# Reading a Nanobody Interface, One Replacement at a Time

Our target is the YchJ-like middle NTF2-like domain-containing protein from Chlamydiota; the sequence may be one domain of it. Our binder is a nanobody of 113 residues. Every structure and every binding outcome here is computed; nothing has been measured.

Target sequence: MSCSCHSEKPYEKCCAPYHAGTLLPPTASALMRSRYSGYALGKVDYILDTTHPDHPDNRIPIAQRRKQIEAFCQQTRFEGLEILSSEDGEPYSYVIFRAILSQNGVDGSFTERSQFAKVKGRWLYLKGERPNVSHGSTRGDE

Starting design: QVQLQESGGGLVQPGGSLRLSCAASGTTRIIFNMGWYRQAPGKERELVASIYPFGSIDYAESVEGRFTISRDNVKNTLYLQMNSLKPEDTAMYYCRDEDTDSWGQGTQVTVSS

This is the structural model for those sequences.
């Protein structure tokens, strides 16, 4: 009954319209939630369709990419999602989130800073970035 | 508590190949957010490649097309396949758990010129 994006809303009133294609996610954060629930429900075409053409993994043949997404969906239990911050902008928006998930009972939770780009009025996932980038600092990683 | 151990470095001729490994221990957690970094003499440490669970892979421009990052979630091991090596690739290579900001000790790669 509750949406697999862990918004605590019913699926029908949360990510279902985005998965069905009857509405577009209005923000990068909404897109990110809909992709998380998409993974949880095995909606492989939704993940592919909401990935920006310039995403690095688009260099991989589509058939192989589909199998990788399918395998990840099947191997993973998606147990929680926490939006830590959102930076809305154009042409780019950023969302920092913590994914709470496991594979075969083994914790695999992680934090990601995700970059999204708006293309012809539509938010698409562009790439992941390190979540702990220092603000205003020019120091390199060590 | 994560402990990272790199291996697979060494001396190689220009144009050669090496495969680096980074084994994680001291944790039962699957580490999804990982990367390879390198530091050449007299330079700052720089990102070489990173891999994220939702399919994102990011390569430094200088290595794109020559290096391939991959991971084995069962073994909790990160790999870097380095092909077409150049003298400019000579550096100490480190792996990093991006989620905990934990670093390995490094493995030396030397490409003889």
């Amino acid at each position: 009954m509750s949406c697999s994006c862990h918004s605590e809303k019913p699926y029908e009133k949360c990510c279902a319209p985005y998965h069905a294609g009857t509405l577009l996610p209005p923000t990068a954060s909404a897109l990110m939630r809909s992709r998380y629930s998409g993974y949880a429900l095995g909606k492989v075409d939704y993940i592919l369709d909401t990935t920006h053409p310039d995403h690095p993994d688009n260099r991989i043949p589509i058939a192989q990419r589909r199998k990788q997404i399918e395998a990840f969906c099947q191997q993973t239990r998606f147990e929680g999602l926490e939006i830590l911050s959102s930076e809305d902008g154009e042409p780019y928006s950023y969302v920092i989130f913590r994914a709470i998930l496991s594979q075969n009972g083994v914790d695999g939770s992680f934090t990601e800073r995700s970059q999204f780009a708006k293309v012809k009025g539509r938010w698409l996932y562009l790439k992941g970035e390190r979540p702990n980038v220092s603000h205003g600092s020019t120091r390199g990683d060590e | 508590q994560v402990q990272l151990q790199e291996s697979g470095g060494g001396l190689v001729q220009p144009g050669g190949s090496l495969r680096l490994s980074c084994a994680a221990s001291g944790t039962t957690r699957i580490i999804f957010n990982m990367g390879w970094y390198r530091q050449a003499p007299g330079k700052e440490r720089e990102l070489v490649a990173s891999i994220y669970p939702f399919g994102s892979i990011d390569y430094a421009e200088s290595v794109e097309g020559r290096f391939t990052i991959s991971r084995d979630n069962v073994k909790n091991t990160l790999y870097l396949q380095m092909n077409s090596l150049k003298p400019e690739d000579t550096a100490m290579y480190y792996c990093r758990d991006e989620d905990t900001d934990s670093w390995g000790q490094g493995t030396q790669v030397t490409v003889s010129s």

Both chains are numbered sequentially, so antibody numbering schemes do not apply.

How does the starting design sit? CDR2 does most of the work. Binder Phe54 lies among target Tyr36, Tyr39, Phe72, Phe97 and Phe110, and Pro53 rests on Phe72 and Phe110. Ser56 hydrogen-bonds to Tyr125 and to the backbone of Gly128. Tyr52 lies against Glu129 and hydrogen-bonds to the backbone of Arg130. From CDR1, Phe32 covers Phe72 and Gln103, while framework Tyr37 hydrogen-bonds to Arg130. This design is our first incumbent, the running best against which each trial is judged.

## CDR1 and the start of CDR2

Trial 1. Do asparagine 33 to glutamate and tyrosine 52 to histidine, made together, favour binding or disfavour it?

Result: Neither, it seems; predicted binding is about the same, and the incumbent stays. Asn33 has no steady target contact, whereas Glu33 forms a salt bridge with target Arg130. Tyr52 gives up Glu129 and the Arg130 backbone, and His52 finds no steady replacement. The pose also shifts. Perhaps the new charge pairing offsets the lost tyrosine contacts, but the pair cannot be separated.

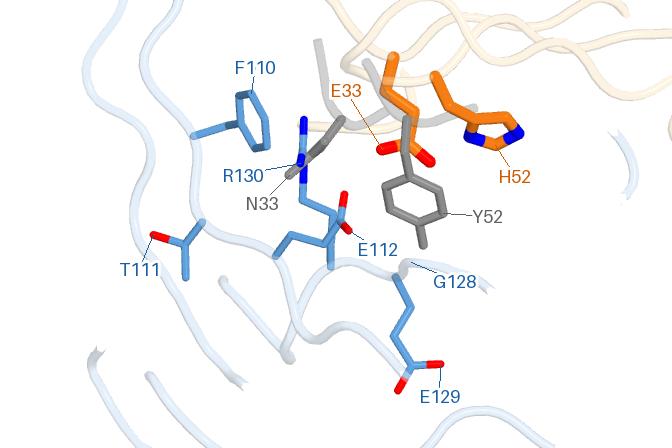
Asparagine 33 to glutamate and tyrosine 52 to histidine, with old side chains in gray, new ones in orange and target residues including Glu129 and Arg130 in blue. Dashes in these pictures mark polar contacts in a single prediction; the text counts only contacts that most of the models share.

Trial 2. True or false: compared with the incumbent, isoleucine 30 to methionine changes binding to the target very little?

Result: True, by prediction; the incumbent stays. Ile30 only grazes target Gln103. Met30 lies against Ala71, Phe72 and Gln103, and its backbone hydrogen-bonds to Gln103. The pose shifts, bringing Phe54 onto Leu101 but also Asp58 close to Glu129. Those two negative charges may cancel some of the gain.

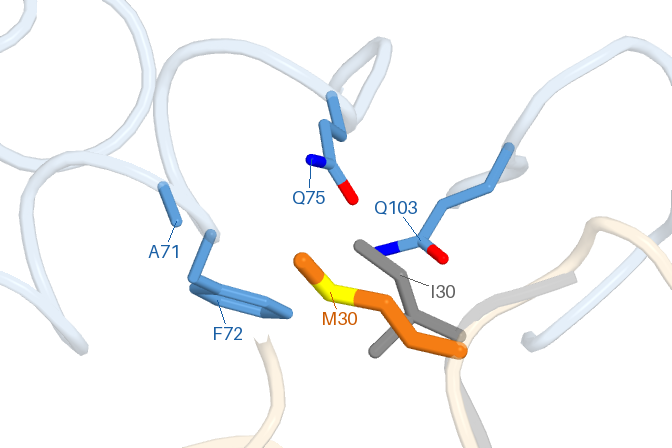
Isoleucine 30 to methionine, the old binder laid onto the new pose, beside target Ala71, Phe72, Gln75 and Gln103.

## The later part of CDR2

Trial 3. Imagine a binder that differs from the incumbent only by serine 56 to aspartate and isoleucine 57 to serine. How would its affinity compare?

Result: Lower predicted affinity; the incumbent stays. Ser56 has its hydrogen bonds to Tyr125 and the Gly128 backbone, while Ile57 makes only slight contact with Pro56 and Asp57. The variant's pose is too uncertain to show what replaces them. One inference is that a new negative charge is unwelcome near target Asp57, though the two replacements came together.

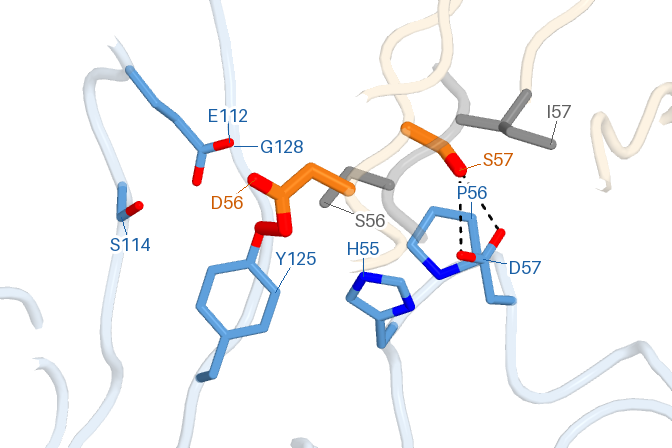
Serine 56 to aspartate and isoleucine 57 to serine, near target Asp57, Tyr125 and Gly128.

Trial 4. Which better describes the isoleucine 57 to arginine variant: a stronger binder than the incumbent, or a weaker one?

Result: A stronger binder, by a large predicted margin, and it becomes the incumbent. Where Ile57 merely grazed Pro56 and Asp57, Arg57 rests on Pro56 and forms a salt bridge with Asp57. Opposite charges plausibly explain part of the gain. The pose shifts too, adding hydrogen bonds from Thr28 to Asn104, from the Ile30 backbone to Gln103, and from Asn33 to the Gly108 backbone.

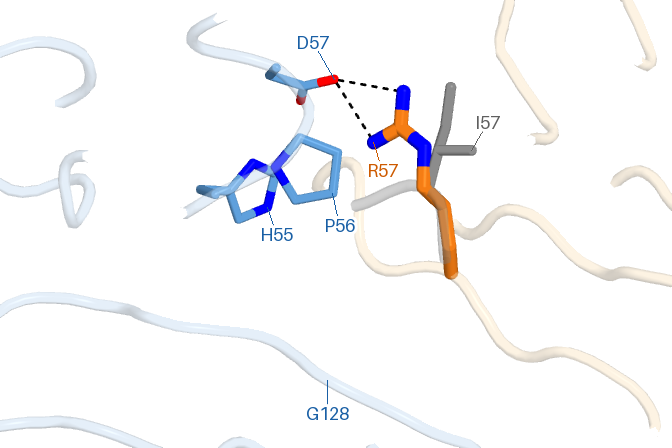
Isoleucine 57 to arginine, beside target Pro56 and Asp57.

Trial 5. Do tyrosine 52 to phenylalanine and serine 56 to arginine, made together, favour binding or disfavour it?

Result: Together they favour it, by prediction, and the variant becomes the incumbent. Tyr52 touches Phe110, Glu129 and Arg130, with hydrogen bonds to Arg130 and its backbone; Phe52 keeps only Phe110. Ser56 hydrogen-bonds to Glu112 and touches Gly128. Arg56 spreads over Glu112, Gly128, Glu129 and Arg130, hydrogen-bonds to the Thr111 backbone, and bonds to Glu112 through its own backbone. Elsewhere, the Phe54 backbone gains a hydrogen bond to Tyr125 and Asp58 meets Arg130, while Thr28 loses Asn104 and Phe54 loses Leu101. Arginine's positive charge probably suits the two glutamates, despite nearby Arg130, but this trial cannot divide the credit.

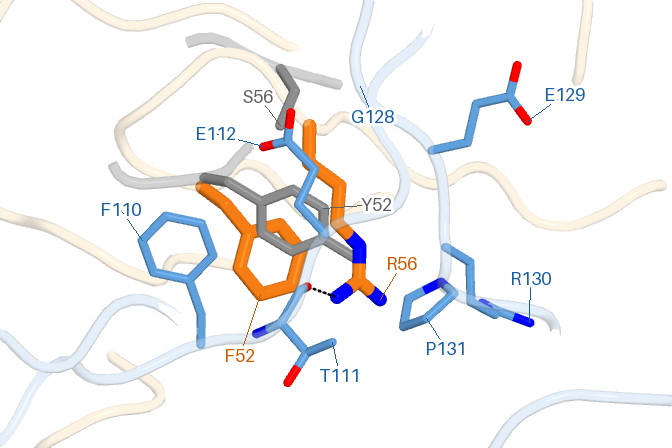
Tyrosine 52 to phenylalanine and serine 56 to arginine, among target Phe110, Glu112, Glu129 and Arg130.

Trial 6. True or false: compared with the incumbent, arginine 57 to lysine changes binding very little?

Result: False; predicted binding deteriorates, and the incumbent stays. Lys57 keeps the salt bridge with target Asp57, but the backbone-to-backbone hydrogen bond with Gly128 disappears. Binder Asp99 gains a salt bridge with target Arg139, which does not rescue the prediction. Positive charge alone, it seems, does not replace everything arginine offers here.

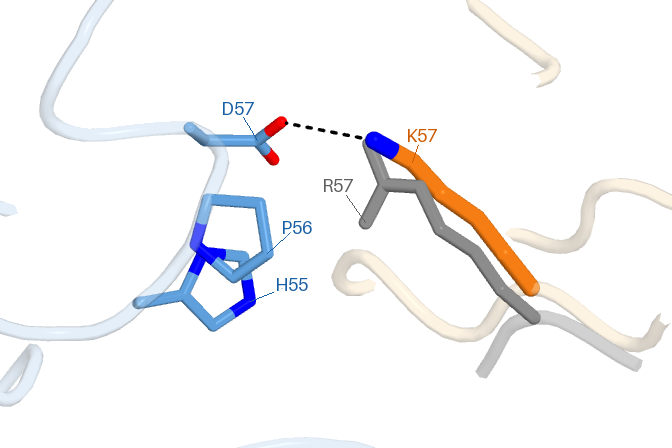
Arginine 57 to lysine, beside target His55, Pro56 and Asp57.

Trial 7. Imagine a binder that differs from the incumbent only by arginine 56 to valine. How would its affinity compare?

Result: Far lower predicted affinity; the incumbent stays. Val56 still touches Glu112, Gly128 and Glu129, but both hydrogen bonds, to the Thr111 backbone and to Glu112, are gone. So is the contact with Arg130. Phe52 gains Arg130, while framework Asn73 loses Gln68. The likely cost is the loss of a long, positive side chain beside two acidic residues.

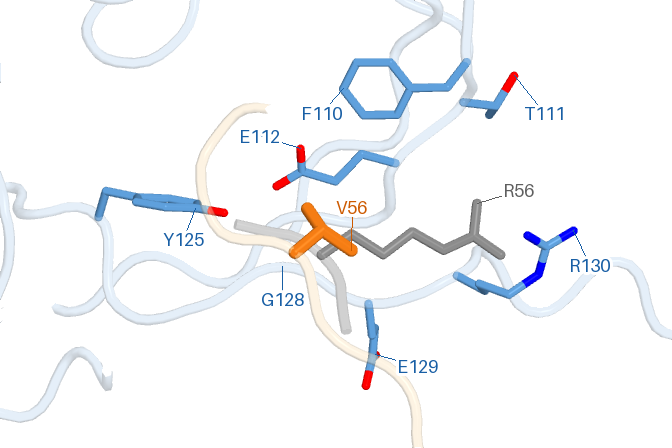
Arginine 56 to valine, beside target Thr111, Glu112, Gly128 and Glu129.

Trial 8. Which better describes the aspartate 58 to tryptophan variant: a stronger binder than the incumbent, or a weaker one?

Result: A weaker one, by a wide predicted margin; the incumbent stays. Asp58 forms a salt bridge with target Arg130 and hydrogen-bonds to its backbone. Tryptophan is bulky and uncharged, so it cannot supply that salt bridge, which is a probable reason for the drop. Its own placement is not predicted reliably.

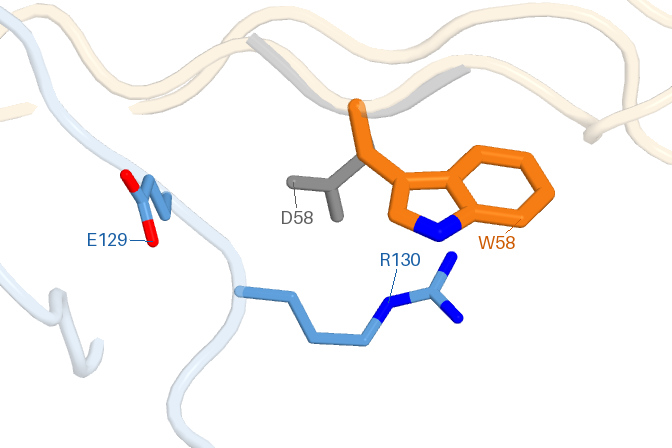
Aspartate 58 to tryptophan, the variant laid onto the earlier design's pose, beside target Glu129 and Arg130.

## CDR1 and CDR3 beside target residues 101 to 108

Trial 9. Do isoleucine 30 to serine and phenylalanine 32 to leucine, made together, favour binding or disfavour it?

Result: Together they favour it, by prediction, and the variant becomes the incumbent. Ile30 touches Ala71 and Gln75 and bonds to Gln103 through its backbone; Ser30 touches Val106 instead. Phe32 covers Phe72, Thr76, Leu101, Gln103 and Gly108, while Leu32 keeps Leu101, Gln103 and Gly108 and adds Ser102. The backbones of Arg29 and Ile31 gain hydrogen bonds to Asn104 and Gln103, and Phe54 regains Leu101. Against that, Arg29 no longer lies on Gln103 and Val106, and Phe52 leaves Phe110. With gains and losses this mixed, the contacts do not clearly explain the improvement.

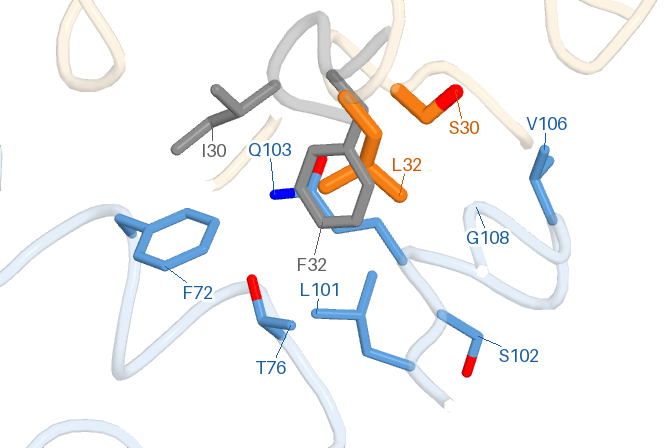
Isoleucine 30 to serine and phenylalanine 32 to leucine, near target Phe72, Leu101, Gln103, Val106 and Gly108.

Trial 10. True or false: compared with the incumbent, asparagine 33 to aspartate changes binding very little?

Result: False; predicted binding deteriorates sharply, and the incumbent stays. Asn33 hydrogen-bonds to the backbone of target Gly108. Aspartate is nearly the same size but negatively charged, so charge is a likelier culprit than bulk. Glutamate was tolerated here in trial 1, but in a different pose, paired with Arg130. No dependable contacts can be read for Asp33.

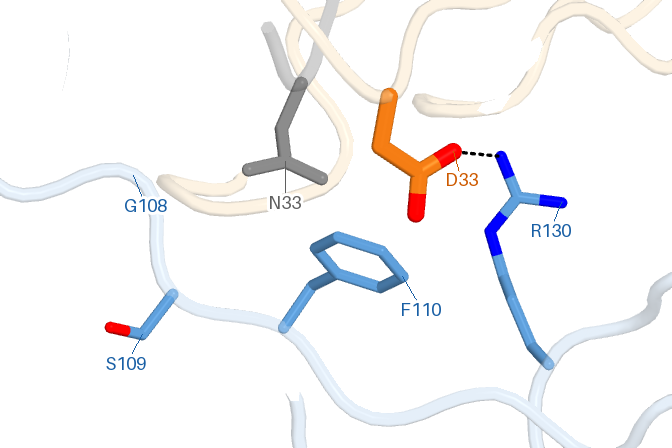
Asparagine 33 to aspartate, near target Gly108, Ser109, Phe110 and Arg130.

Trial 11. Imagine a binder that differs from the incumbent only by aspartate 99 to leucine, in CDR3. How would its affinity compare?

Result: Lower predicted affinity; the incumbent stays. Asp99 only skims Val106, Asp107 and Gly108, whereas Leu99 settles against Val106 and Gly108. Yet Ser30 moves from Val106 to Gln103, and Leu32 loses Ser102 and Gly108. The new greasy contact may simply displace CDR1 contacts.

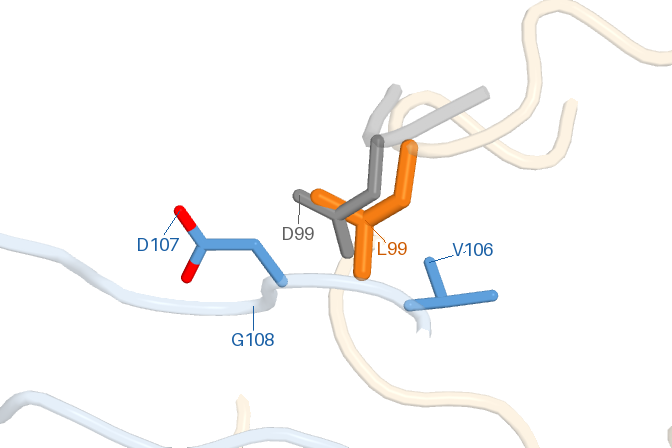
Aspartate 99 to leucine, beside target Val106, Asp107 and Gly108.

## The tip of CDR2 and its neighbours

Trial 12. Which better describes the variant with proline 53 to aspartate and arginine 56 to serine: a stronger binder than the incumbent, or a weaker one?

Result: A weaker one, by a wide predicted margin; the incumbent stays. Pro53 sits on Phe72, Leu101 and Phe110, and Arg56 covers Glu112, Gly128, Glu129 and Arg130. The variant's binding pose cannot be trusted in detail. A charged aspartate is probably a poor match for that nonpolar trio, but losing Arg56 may matter as well.

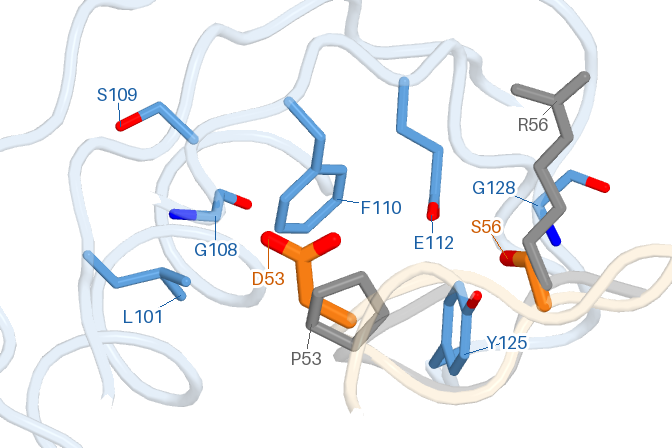
Proline 53 to aspartate and arginine 56 to serine, the variant laid onto the earlier design's pose, near target Leu101, Phe110, Glu112 and Gly128.

Trial 13. Do proline 53 to tyrosine and glycine 55 to leucine, made together, favour binding or disfavour it?

Result: They strongly disfavour it, by prediction; the incumbent stays. Pro53 has the same three nonpolar partners, and Gly55 just brushes His55 and Asp57. Both newcomers are much larger, so crowding is a reasonable suspicion. The uncertain pose cannot confirm it, nor say which replacement costs more.

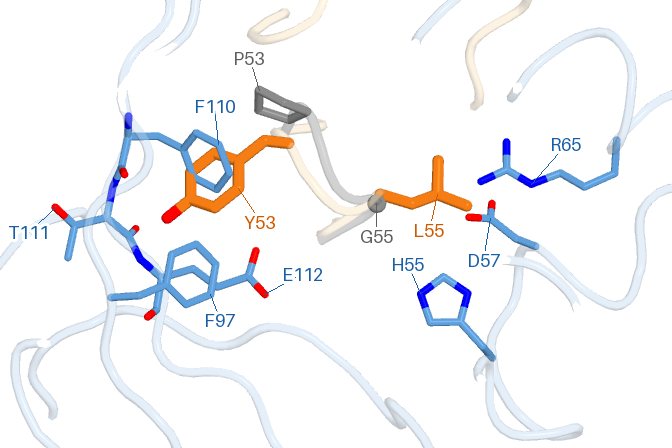
Proline 53 to tyrosine and glycine 55 to leucine, the variant laid onto the earlier design's pose, near target His55, Asp57, Phe97 and Phe110.

Trial 14. True or false: compared with the incumbent, phenylalanine 54 to leucine plus arginine 56 to proline changes binding very little?

Result: False; predicted binding deteriorates greatly, and the incumbent stays. Phe54 touches Tyr36, Tyr39, Phe72, Phe78, Phe97, Leu101 and Phe110. Leucine is smaller and not aromatic, so it probably fills this largely aromatic site less well. Proline also removes the positive charge of Arg56 beside Glu112 and Glu129. The two effects remain entangled, and the new contacts are unresolved.

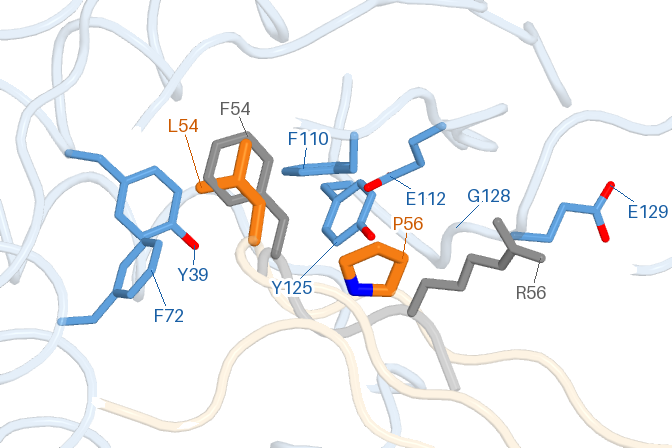
Phenylalanine 54 to leucine and arginine 56 to proline, near target Tyr39, Phe72, Phe110, Glu112 and Glu129.

Trial 15. Imagine a binder that differs from the incumbent only by proline 53 to tyrosine. How would its affinity compare?

Result: Far lower predicted affinity; the incumbent stays. This isolates one half of trial 13: tyrosine 53 is enough for a large predicted loss without leucine 55. Compact Pro53 fits against Phe72, Leu101 and Phe110, and tyrosine's extra bulk is the likely problem, although no reliable pose shows where it goes.

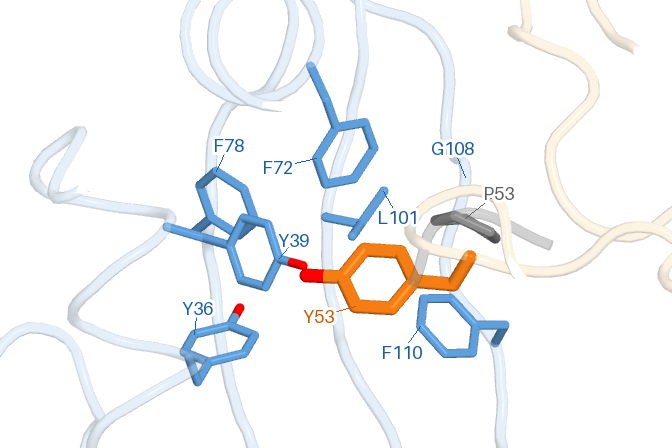
Proline 53 to tyrosine, near target Phe72, Leu101 and Phe110.

Trial 16. Which better describes the variant with leucine 32 to serine and arginine 57 to threonine: a stronger binder than the incumbent, or a weaker one?

Result: A weaker one, by a wide predicted margin; the incumbent stays. Leu32 covers Leu101, Ser102, Gln103 and Gly108; Arg57 touches Pro56 and pairs with Asp57. Serine offers less nonpolar surface, and threonine has no charge for the salt bridge. Either loss could contribute, and the model gives no firm new contacts.

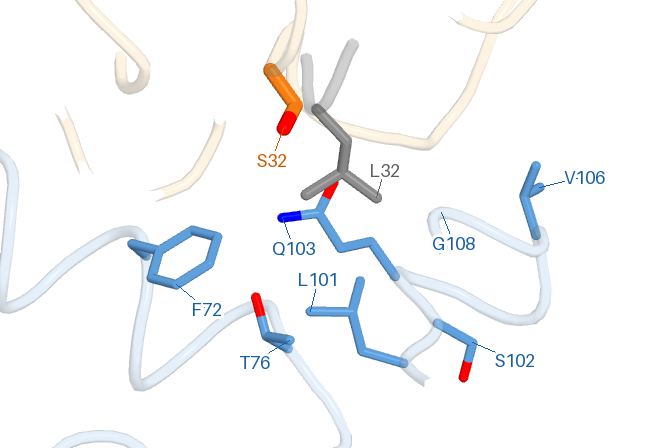
Leucine 32 to serine, from the variant that also carries arginine 57 to threonine, near target Leu101, Ser102, Gln103 and Gly108.

Trial 17. Do serine 30 to glycine and phenylalanine 54 to glycine, made together, favour binding or disfavour it?

Result: They strongly disfavour it, by prediction; the incumbent stays. Ser30 touches only Val106, whereas Phe54 meets seven target residues. Glycine has no side chain to fill that aromatic site, so the second replacement is the likelier cause, though the trial does not prove it. The variant's pose is again unreliable.

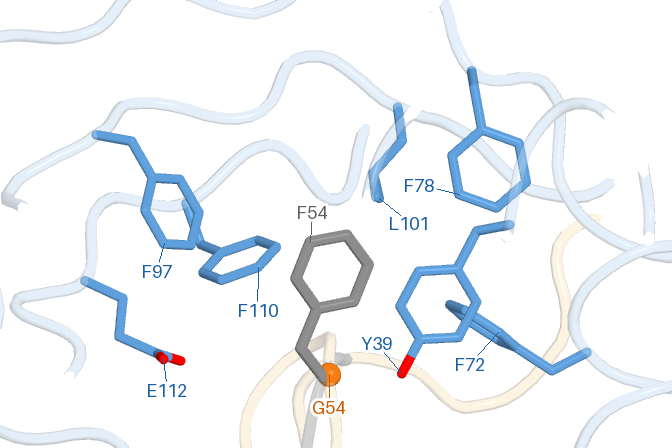
Phenylalanine 54 to glycine, from the variant that also carries serine 30 to glycine, laid onto the earlier design's pose near target Tyr39, Phe72, Phe97 and Phe110.

## The overall best and what this target wants

The overall best is the variant from trial 9. It carries serine 30, leucine 32, phenylalanine 52, arginine 56 and arginine 57, and is predicted to bind far more strongly than the starting design.

Final design: QVQLQESGGGLVQPGGSLRLSCAASGTTRSILNMGWYRQAPGKERELVASIFPFGRRDYAESVEGRFTISRDNVKNTLYLQMNSLKPEDTAMYYCRDEDTDSWGQGTQVTVSS

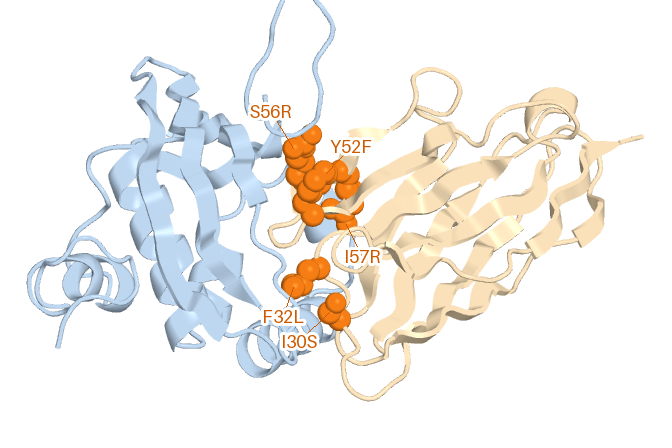
The whole final complex, with the target in pale blue, the binder in pale orange and the side chains that differ from the start as orange spheres.

What do the predictions favor? At the tip of CDR2, keep an aromatic Phe54 for the target's Tyr36, Tyr39, Phe72, Phe97 and Phe110; leucine and glycine both do badly, though each arrived with a second replacement. Beside it, keep the compact Pro53, since tyrosine alone is costly.

Next, match charge. Arginine 57 facing target Asp57 is the clearest single gain, and lysine is a weaker substitute. Arginine 56 suits the surface around Glu112 and Glu129, and valine alone loses heavily. Aspartate 58 answers target Arg130, so avoid a bulky neutral group there.

In CDR1, Asn33 suits the Gly108 backbone in the final pose, where aspartate fails. Leucine 32 appears well suited to Leu101 and its neighbours, and serine 30 is acceptable, but those two were gained together. Phenylalanine 52 is likewise accepted only alongside arginine 56. In CDR3, avoid leucine at position 99: an added contact is no bargain if it disturbs the others.